The target is a DNA-binding protein from Bacillales.

Target sequence, possibly a single domain: MIPSLEEQLKVVVLTATKEAIEDGRKQLAAREWMSLKEGAVYANVSYNSFIKFRERGLKVFEIDGIKRVSKKEIDIFLEKNSY

Starting nanobody, numbered sequentially along the chain: QVQLQESGGGLVQAGGSLRLSCATSTHLSDDSEVAWFRQAPGKEREFVAVLNWRFNEADYANSVKNRFTISRDNAKNTVYLQMNSLKPEDTAVYYCAAGDASKWSFKGGPFDNWGQGTQVTVSS

Modelled complex:
Amino acid sequence: MIPSLEEQLKVVVLTATKEAIEDGRKQLAAREWMSLKEGAVYANVSYNSFIKFRERGLKVFEIDGIKRVSKKEIDIFLEKNSY
Amino acid sequence: QVQLQESGGGLVQAGGSLRLSCATSTHLSDDSEVAWFRQAPGKEREFVAVLNWRFNEADYANSVKNRFTISRDNAKNTVYLQMNSLKPEDTAVYYCAAGDASKWSFKGGPFDNWGQGTQVTVSS
């Protein structure tokens, strides 16, 4: 069973200082437009968990017919769902 | 600047398969994305599939999902589009395009290098 969205968001907040993939997140933090996989890495969650953010209101855009997420919208979503 | 050349197009009956190749003139960096687009006569060019180099992440247009697979062979500097269960509506000129993933913008994708295209014709 996959943890609840709240539990996953808490893990993201608690591990934001972890260095394991920190360099990848820093590079992605300089980008405004990301793929869904890049967005999941930026938010420090699994791809499947990130996809479920769409059901909870994370905006996903299409640019040239290709799905993109914006850094701004990810940040807004995570702030709204943080403690 | 990378040069791209498509090959592998042709005539195939509905239900058949083709594999398209996109040869790149140089090795692509982890910041690269390569996509396939297609354009049928009288229609706008449309997205088919994209491969992100850094994460080896593929995505597809809904119309081709589960039938087409994008992949790469780094040793051969080649990107592939495996097209299965082809339908007459897949008939189009197929283009590969490359760009730097950091250059996505609100106005468009980063694809500033395009091949010349290869014709795929699917007969009923």
């Amino acid at each position: 069973m996959i943890p609840s969205l709240e539990e996953q968001l808490k893990v993201v907040v608690l591990t934001a200082t972890k260095e394991a993939i920190e360099d990848g997140r820093k590079q992605l933090a300089a980008r405004e437009w990301m793929s869904l996989k890049e967005g999941a890495v930026y938010a420090n969650v699994s791809y499947n968990s990130f996809i479920k953010f769409r059901e909870r209101g994370l905006k996903v855009f299409e640019i040239d017919g290709i799905k993109r997420v914006s850094k701004k919208e990810i940040d807004i979503f995570l702030e709204k769902n943080s403690y | 600047q990378v040069q791209l050349q498509e090959s592998g197009g042709g005539l195939v009956q509905a239900g058949g398969s083709l594999r398209l190749s996109c040869a790149t003139s140089t090795h692509l960096s982890d910041d690269s994305e390569v996509a396939w687009f297609r354009q049928a006569p009288g229609k706008e060019r449309e997205f088919v599939a994209v491969l992100n180099w850094r994460f080896n992440e593929a995505d597809y247009a809904n119309s081709v999902k589960n039938r087409f697979t994008i992949s790469r062979d780094n040793a051969k500097n080649t990107v592939y589009l495996q097209m299965n269960s082809l339908k007459p509506e897949d008939t189009a000129v197929y283009y590969c395009a490359a760009g730097d993933a950091s250059k996505w913008s609100f106005k468009g994708g980063p694809f500033d290098n395009w091949g010349q295209g290869t014709q795929v014709t699917v007969s009923s």

Every structure described here, and every gain, loss or lack of change in binding, is a computational estimate rather than a measurement.

## Mutant 1

Problem: How does W104->L, in the binder's CDR3, affect predicted binding?

Solution: It is essentially unchanged, and the starting design stays. The tryptophan packs against the target's W33, I63, I66 and R68, and leucine keeps all but I66. Meanwhile, the binder's V50 picks up I66 and its R54 forms a salt bridge with target E38, which may offset the loss.

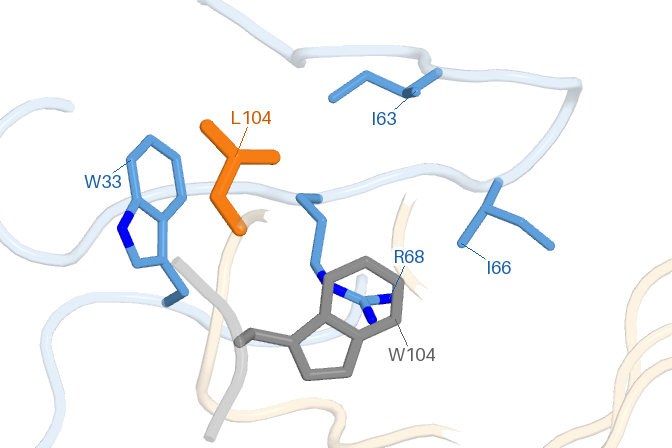
W104->L beside target W33, I63, I66 and R68, with the old side chain gray, the new one orange and target residues blue. Here and below, any dashes link polar atoms that lie close in one sampled model; some don't hold up in repeat predictions, and the text doesn't count them.

## Mutant 2

Problem: What follows from D59->K in CDR2?

Solution: The mutant is far less likely to bind, by the model, and is dropped. The aspartate forms a salt bridge with target K67, whereas the mutant has no reliable pose. Reversing the charge probably turns an attraction into a repulsion.

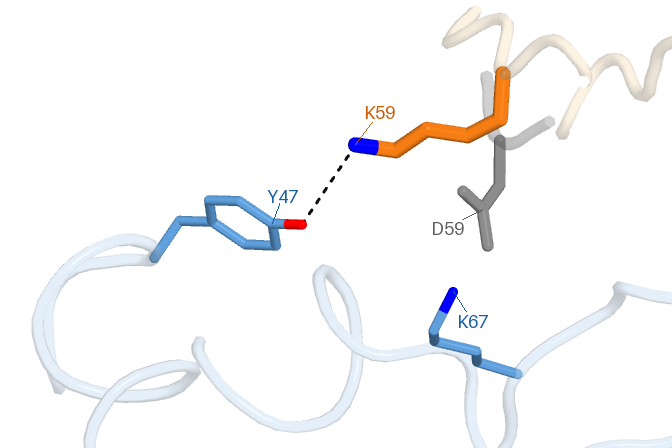
D59->K with target Y47 and K67.

## Mutant 3

Problem: Does F106->Y in CDR3 make a difference?

Solution: The two designs are about level by the score, so the phenylalanine stays. It rests against target W33, while tyrosine only grazes W33 and I63. Close packing from this position seems to contribute little.

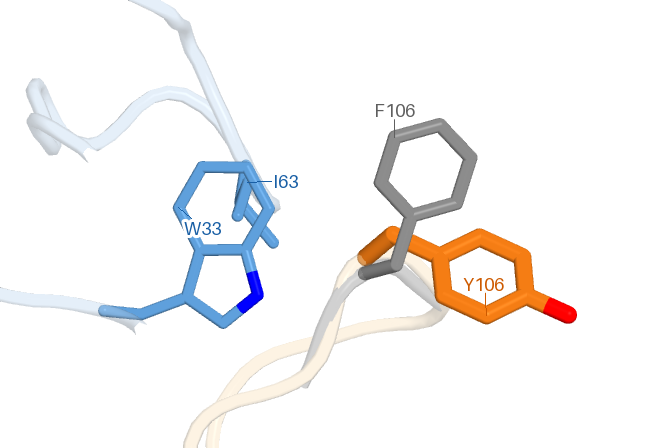
F106->Y near target W33 and I63.

## Mutant 4

Problem: How does A101->L in CDR3 compare with the starting design?

Solution: Predicted binding is improved, and this becomes the best design so far. Alanine scarcely reaches target R31 and E38, but leucine packs against M34 and R68, plausibly filling spare room with nonpolar surface. The binder's R54 also gains a salt bridge to target E38, although its G109 loses a backbone hydrogen bond to target D64.

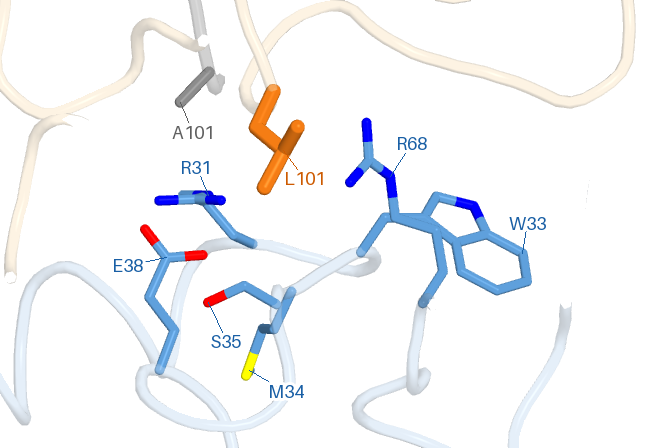
A101->L among target R31, W33, M34, S35, E38 and R68.

## Mutant 5

Problem: What happens when F55->Y in CDR2 is combined with F111->L in CDR3?

Solution: The mutant is superior by the score, and both mutations are carried forward. Either ring at 55 lies against the target's helical residues K37, E38 and V41, while the leucine at 111 largely gives up phenylalanine's packing on target I66. Elsewhere, the binder's F37 meets target D64 and its N52 meets target S35. These shifts offer no clear explanation, and neither mutation can be credited alone.

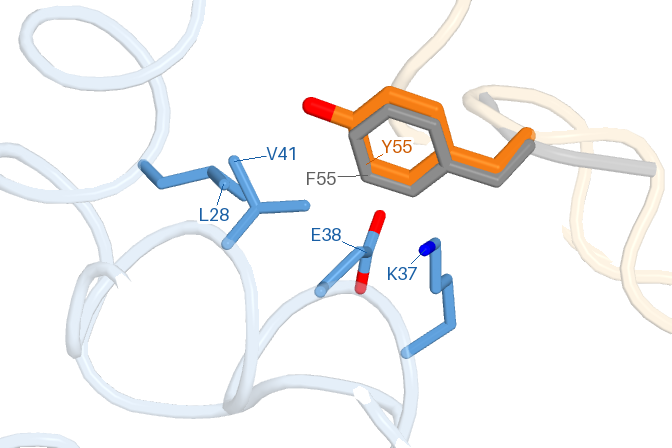
F55->Y beside target L28, K37, E38 and V41.

## Mutant 6

Problem: With those mutations in place, what does the reversion L101->A do?

Solution: Predicted binding is sharply reduced, so leucine stays. In the best design so far it packs against target R31, whereas alanine only brushes R31 and R68. Leucine's partners vary between models, suggesting that its bulk matters more than any particular pairing.

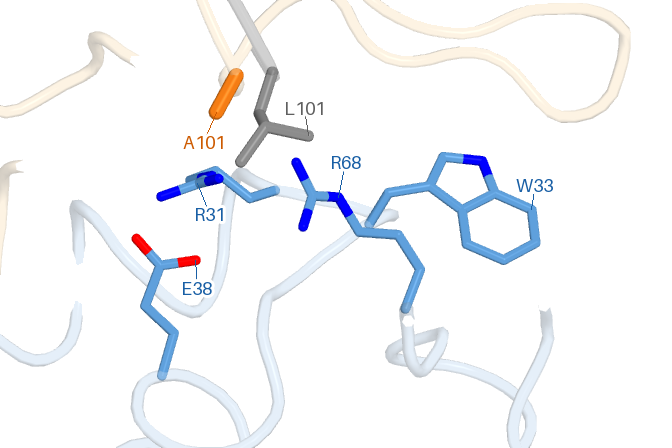
L101->A near target R31, W33, E38 and R68.

## Mutant 7

Problem: How does the binder respond to E57->V in CDR2?

Solution: It becomes much less likely to bind, by the model, and glutamate is retained. E57 hydrogen bonds to target S35 and the backbone of K37, and also packs against K37. Valine preserves only the packing, since its side chain cannot accept hydrogen bonds. The binder's N52 takes up a bond to S35, apparently without making good the loss.

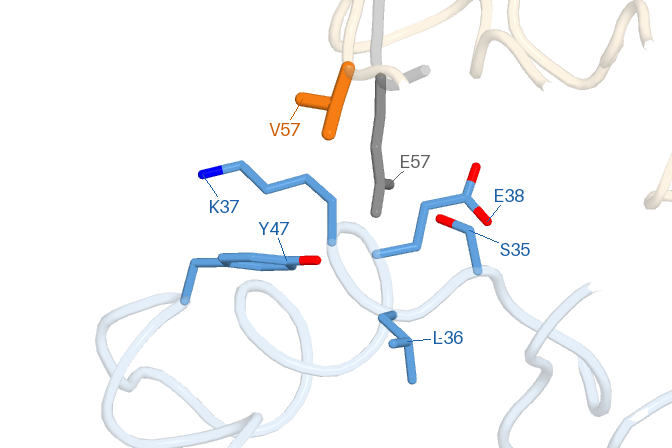
E57->V with target S35, L36, K37, E38 and Y47.

## Mutant 8

Problem: What is the effect of R54->H in CDR2?

Solution: This mutant is far inferior by the score and is set aside. Despite lying near the like-charged target R31, the arginine hydrogen bonds to Q27, packs against L28 and E38, and forms a salt bridge with E38. Histidine makes only glancing contact with E38. Shorter and mostly uncharged, it seems unable to supply either the packing or the polar links.

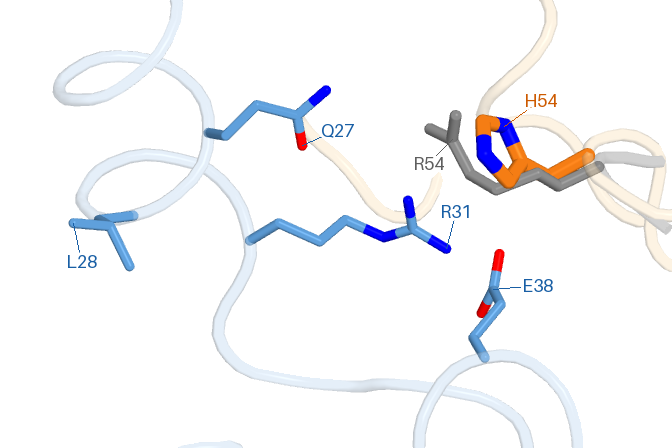
R54->H near target Q27, L28, R31 and E38.

## Mutant 9

Problem: How do Y55->R in CDR2 and P110->W in CDR3 fare together?

Solution: Predicted binding is greatly reduced, and neither is kept. Y55 had covered target K37, E38 and V41, and P110 had rested on target R68, but the mutant cannot be placed with confidence. Arginine may be repelled by K37, or tryptophan may crowd the space proline occupied. The pair does not separate these possibilities.

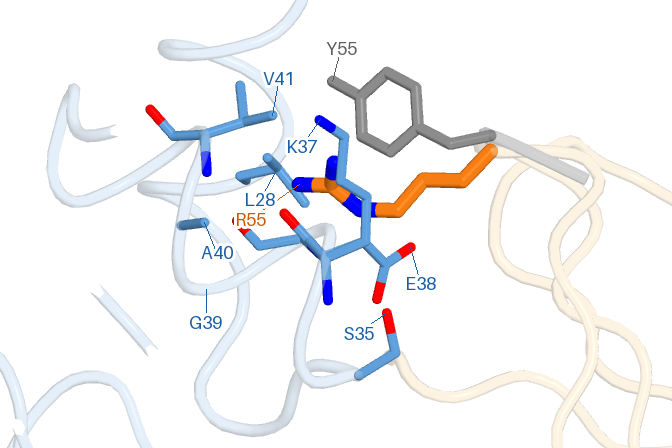
Y55->R, with the mutant laid onto the earlier pose, near target L28, S35, K37, E38 and V41.

## Mutant 10

Problem: What does W104->R in CDR3 do to the best design so far?

Solution: Predicted binding hardly moves, and tryptophan stays. Its packing against target W33, I63 and R68 gives way to a faint touch on W33. The binder's L101 and L111 gain packing on target R68 and I66, respectively, perhaps compensating. With leucine also tolerated earlier, position 104 appears permissive despite the tryptophan's broad contact.

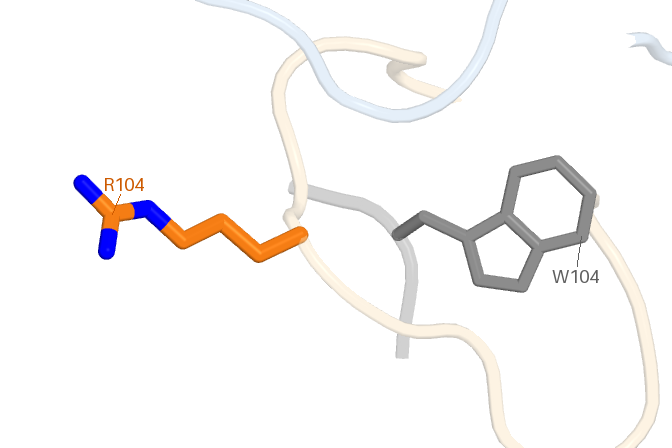
W104->R, with the old binder laid onto the new pose and no target residue close enough to draw.

## Mutant 11

Problem: Where does Y55->N in CDR2 leave the design?

Solution: By the model, it is far less likely to bind, so tyrosine remains. The ring packs against target K37, E38 and V41, while asparagine merely skims S35, K37 and E38. A broad ring probably suits this patch because it can cover both valine and the hydrocarbon stems of the charged residues.

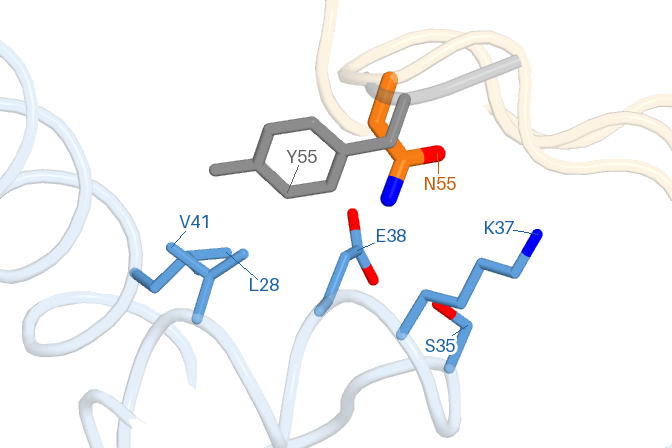
Y55->N beside target L28, S35, K37, E38 and V41.

## Mutant 12

Problem: What results from pairing V50->L with E57->K, both in CDR2?

Solution: The pair is far inferior by the score and is discarded. Leucine at 50 packs against target I66, as valine does. Lysine at 57 lies against target K37 and Y47, but loses glutamate's hydrogen bonds and puts positive charge beside K37. Given the result with valine at 57, that mutation is the likelier cause, though V50->L is not tested alone.

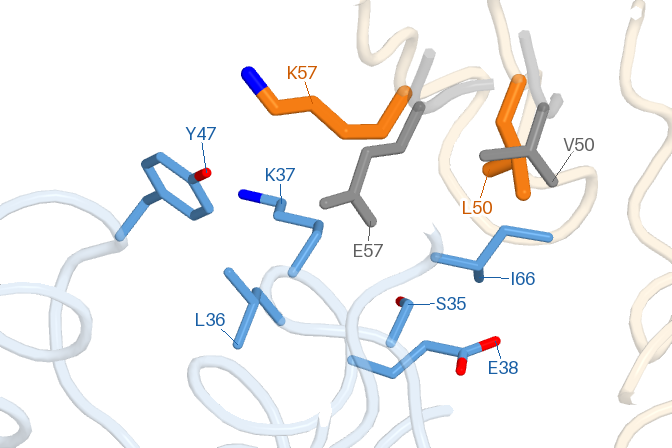
E57->K and V50->L with target S35, K37, E38, Y47 and I66.

## Mutant 13

Problem: How does N52->F in CDR2 change the prediction?

Solution: The mutant is more likely to bind, by the model, and becomes the best design so far. Both side chains pack against S35 in a target loop, and the binder's D31 now also packs against target R31. The larger ring may bury more surface, but the contacts change too little to establish why it helps.

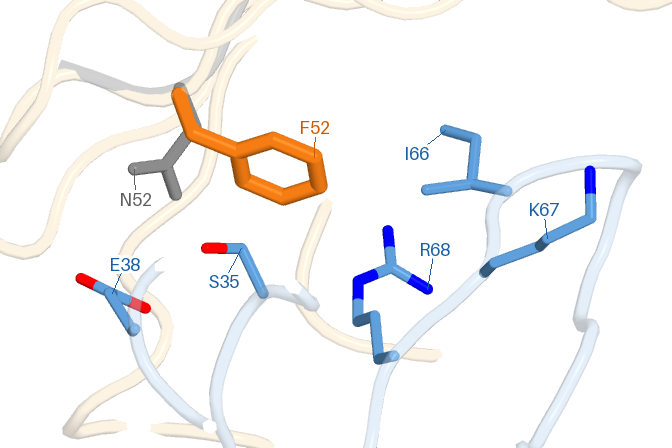
N52->F near target S35, E38, I66, K67 and R68.

## Mutant 14

Problem: What is the joint effect of L101->S and P110->I in CDR3?

Solution: Predicted binding is reduced, and both are left behind. Leucine's light contacts around target R31, W33, M34, S35, E38 and R68 give way to a serine hydrogen bond with R31. At 110, packing moves from target R68 to I63. The decline fits a preference for bulk at 101, although replacing the rigid proline could also contribute.

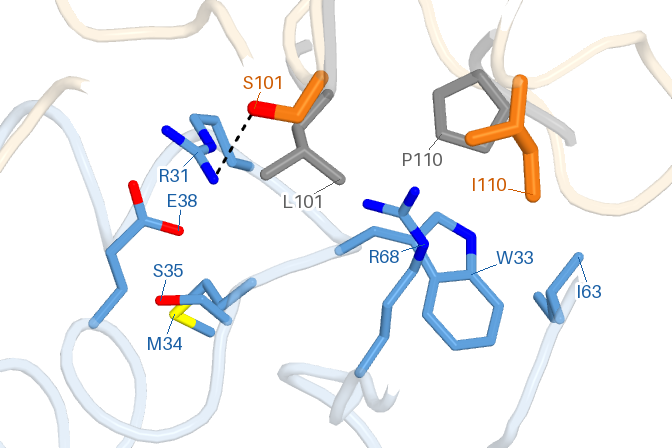
L101->S and P110->I among target R31, W33, M34, I63 and R68.

## Mutant 15

Problem: How does the design fare with E33->W in CDR1?

Solution: It is much inferior by the score, so glutamate stays. The binder's E33 forms a salt bridge with R68 on a target strand, and with tryptophan no dependable pose emerges. Lost charge pairing, excess bulk or both could be responsible.

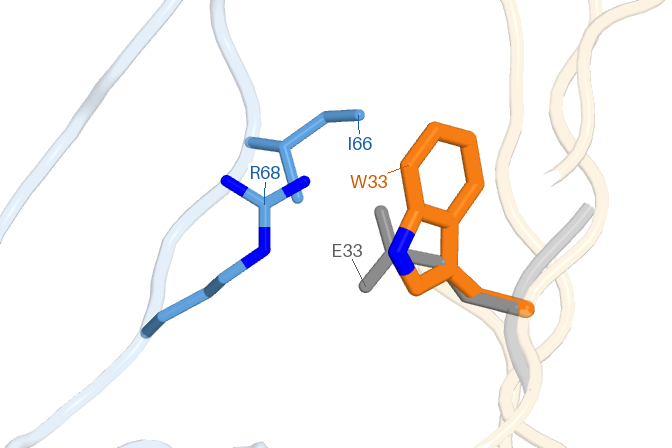
E33->W, with the mutant laid onto the earlier pose, beside target I66 and R68.

## Mutant 16

Problem: What comes of R54->F in CDR2 together with L111->Y in CDR3?

Solution: This mutant is less likely to bind, by the model, and is not adopted. Phenylalanine packs along target G24, Q27, L28 and E38, but cannot make arginine's hydrogen bond or salt bridge. Tyrosine at 111 turns slight contacts into packing on target I66 and a hydrogen bond to R68. The binder's D59 also loses its salt bridge with target K67. The lost charge pairs may outweigh the new contacts, though each mutation's share is unknown.

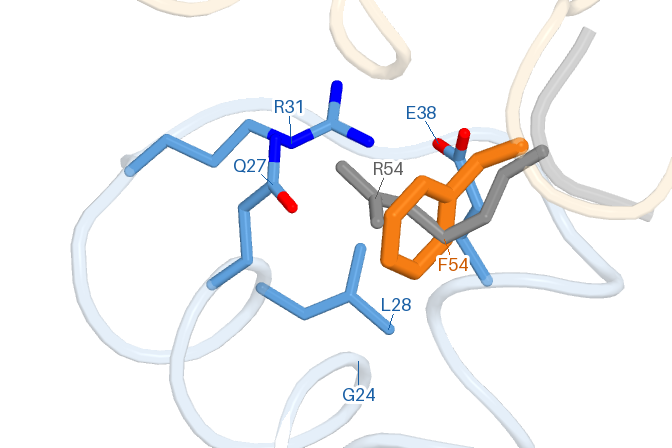
R54->F along target G24, Q27, L28, R31 and E38.

## Mutant 17

Problem: What does E57->T in CDR2 do to predicted binding?

Solution: It is strongly reduced, and glutamate is kept. The hydrogen bonds to target S35 and the K37 backbone vanish, threonine finds no consistent partner, and the pose shifts. The binder's D31, R54 and P110 lose packing too. Threonine is polar but short, so glutamate's reach and charge probably help hold the binder in place.

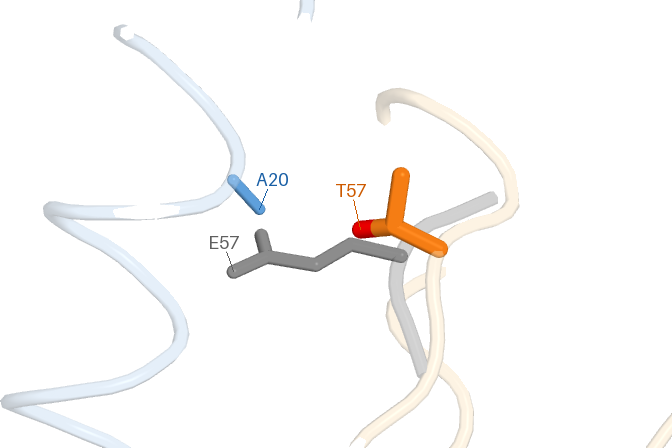
E57->T, with the old binder laid onto the new pose, near target A20.

## Mutant 18

Problem: What happens when the CDR2 reversions F52->N and Y55->F are made together?

Solution: The mutant is far inferior by the score, so F52 and Y55 stay. Position 52 still packs against target S35, and position 55 against K37, E38 and V41, leaving the drop unexplained by contacts. The loss is larger than the earlier gain from N52->F, hinting that tyrosine at 55 also matters.

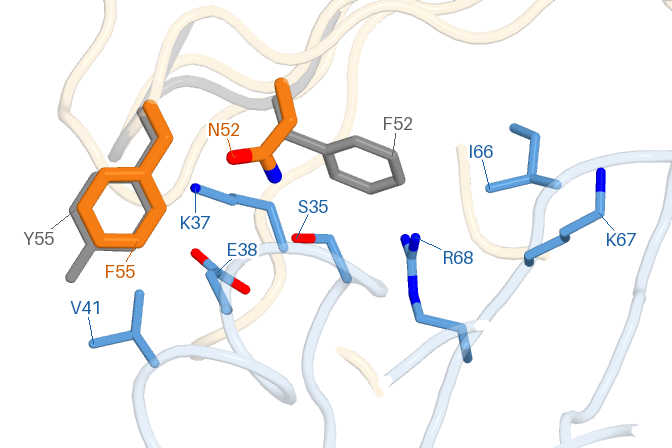
Y55->F and F52->N with target S35, K37, E38, V41 and I66.

## What the target favors

The best design overall is mutant 13, which carries N52->F, F55->Y, A101->L and F111->L. It is far more likely to bind than the starting nanobody, by the model, and its interface is predicted with confidence.

Final sequence: QVQLQESGGGLVQAGGSLRLSCATSTHLSDDSEVAWFRQAPGKEREFVAVLFWRYNEADYANSVKNRFTISRDNAKNTVYLQMNSLKPEDTAVYYCAAGDLSKWSFKGGPLDNWGQGTQVTVSS

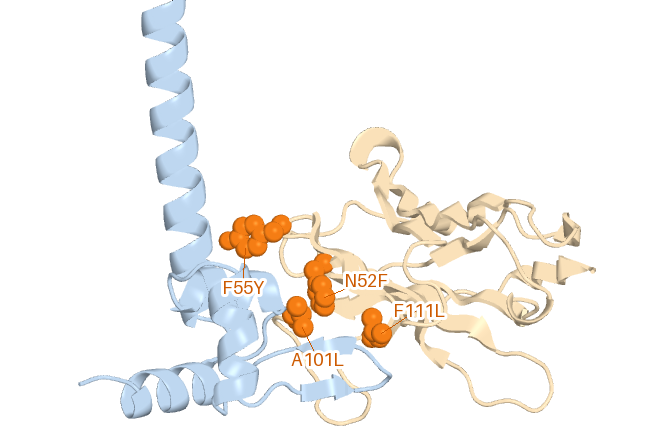
The whole final complex, with the target pale blue, the binder pale orange and side chains that differ from the start as orange spheres.

The predictions favor a binder anchored largely through CDR2. They favor glutamate at 57, reaching target S35 and the K37 backbone, and arginine at 54, spanning target Q27, L28 and E38. Acidic residues at binder positions 33 and 59 complement target R68 and K67, respectively.

Around these polar links, the model prefers an aromatic ring at 55, probably tyrosine, over target K37, E38 and V41, with phenylalanine at 52 against target S35 and a bulky nonpolar residue such as leucine at 101. Positions 104 and 106 tolerate the substitutions tried, without a predicted gain.

The changes to avoid, by these predictions, are reversing the charge at 59, putting tryptophan at 33, replacing E57 or R54, and shrinking the side chains at 55 or 101.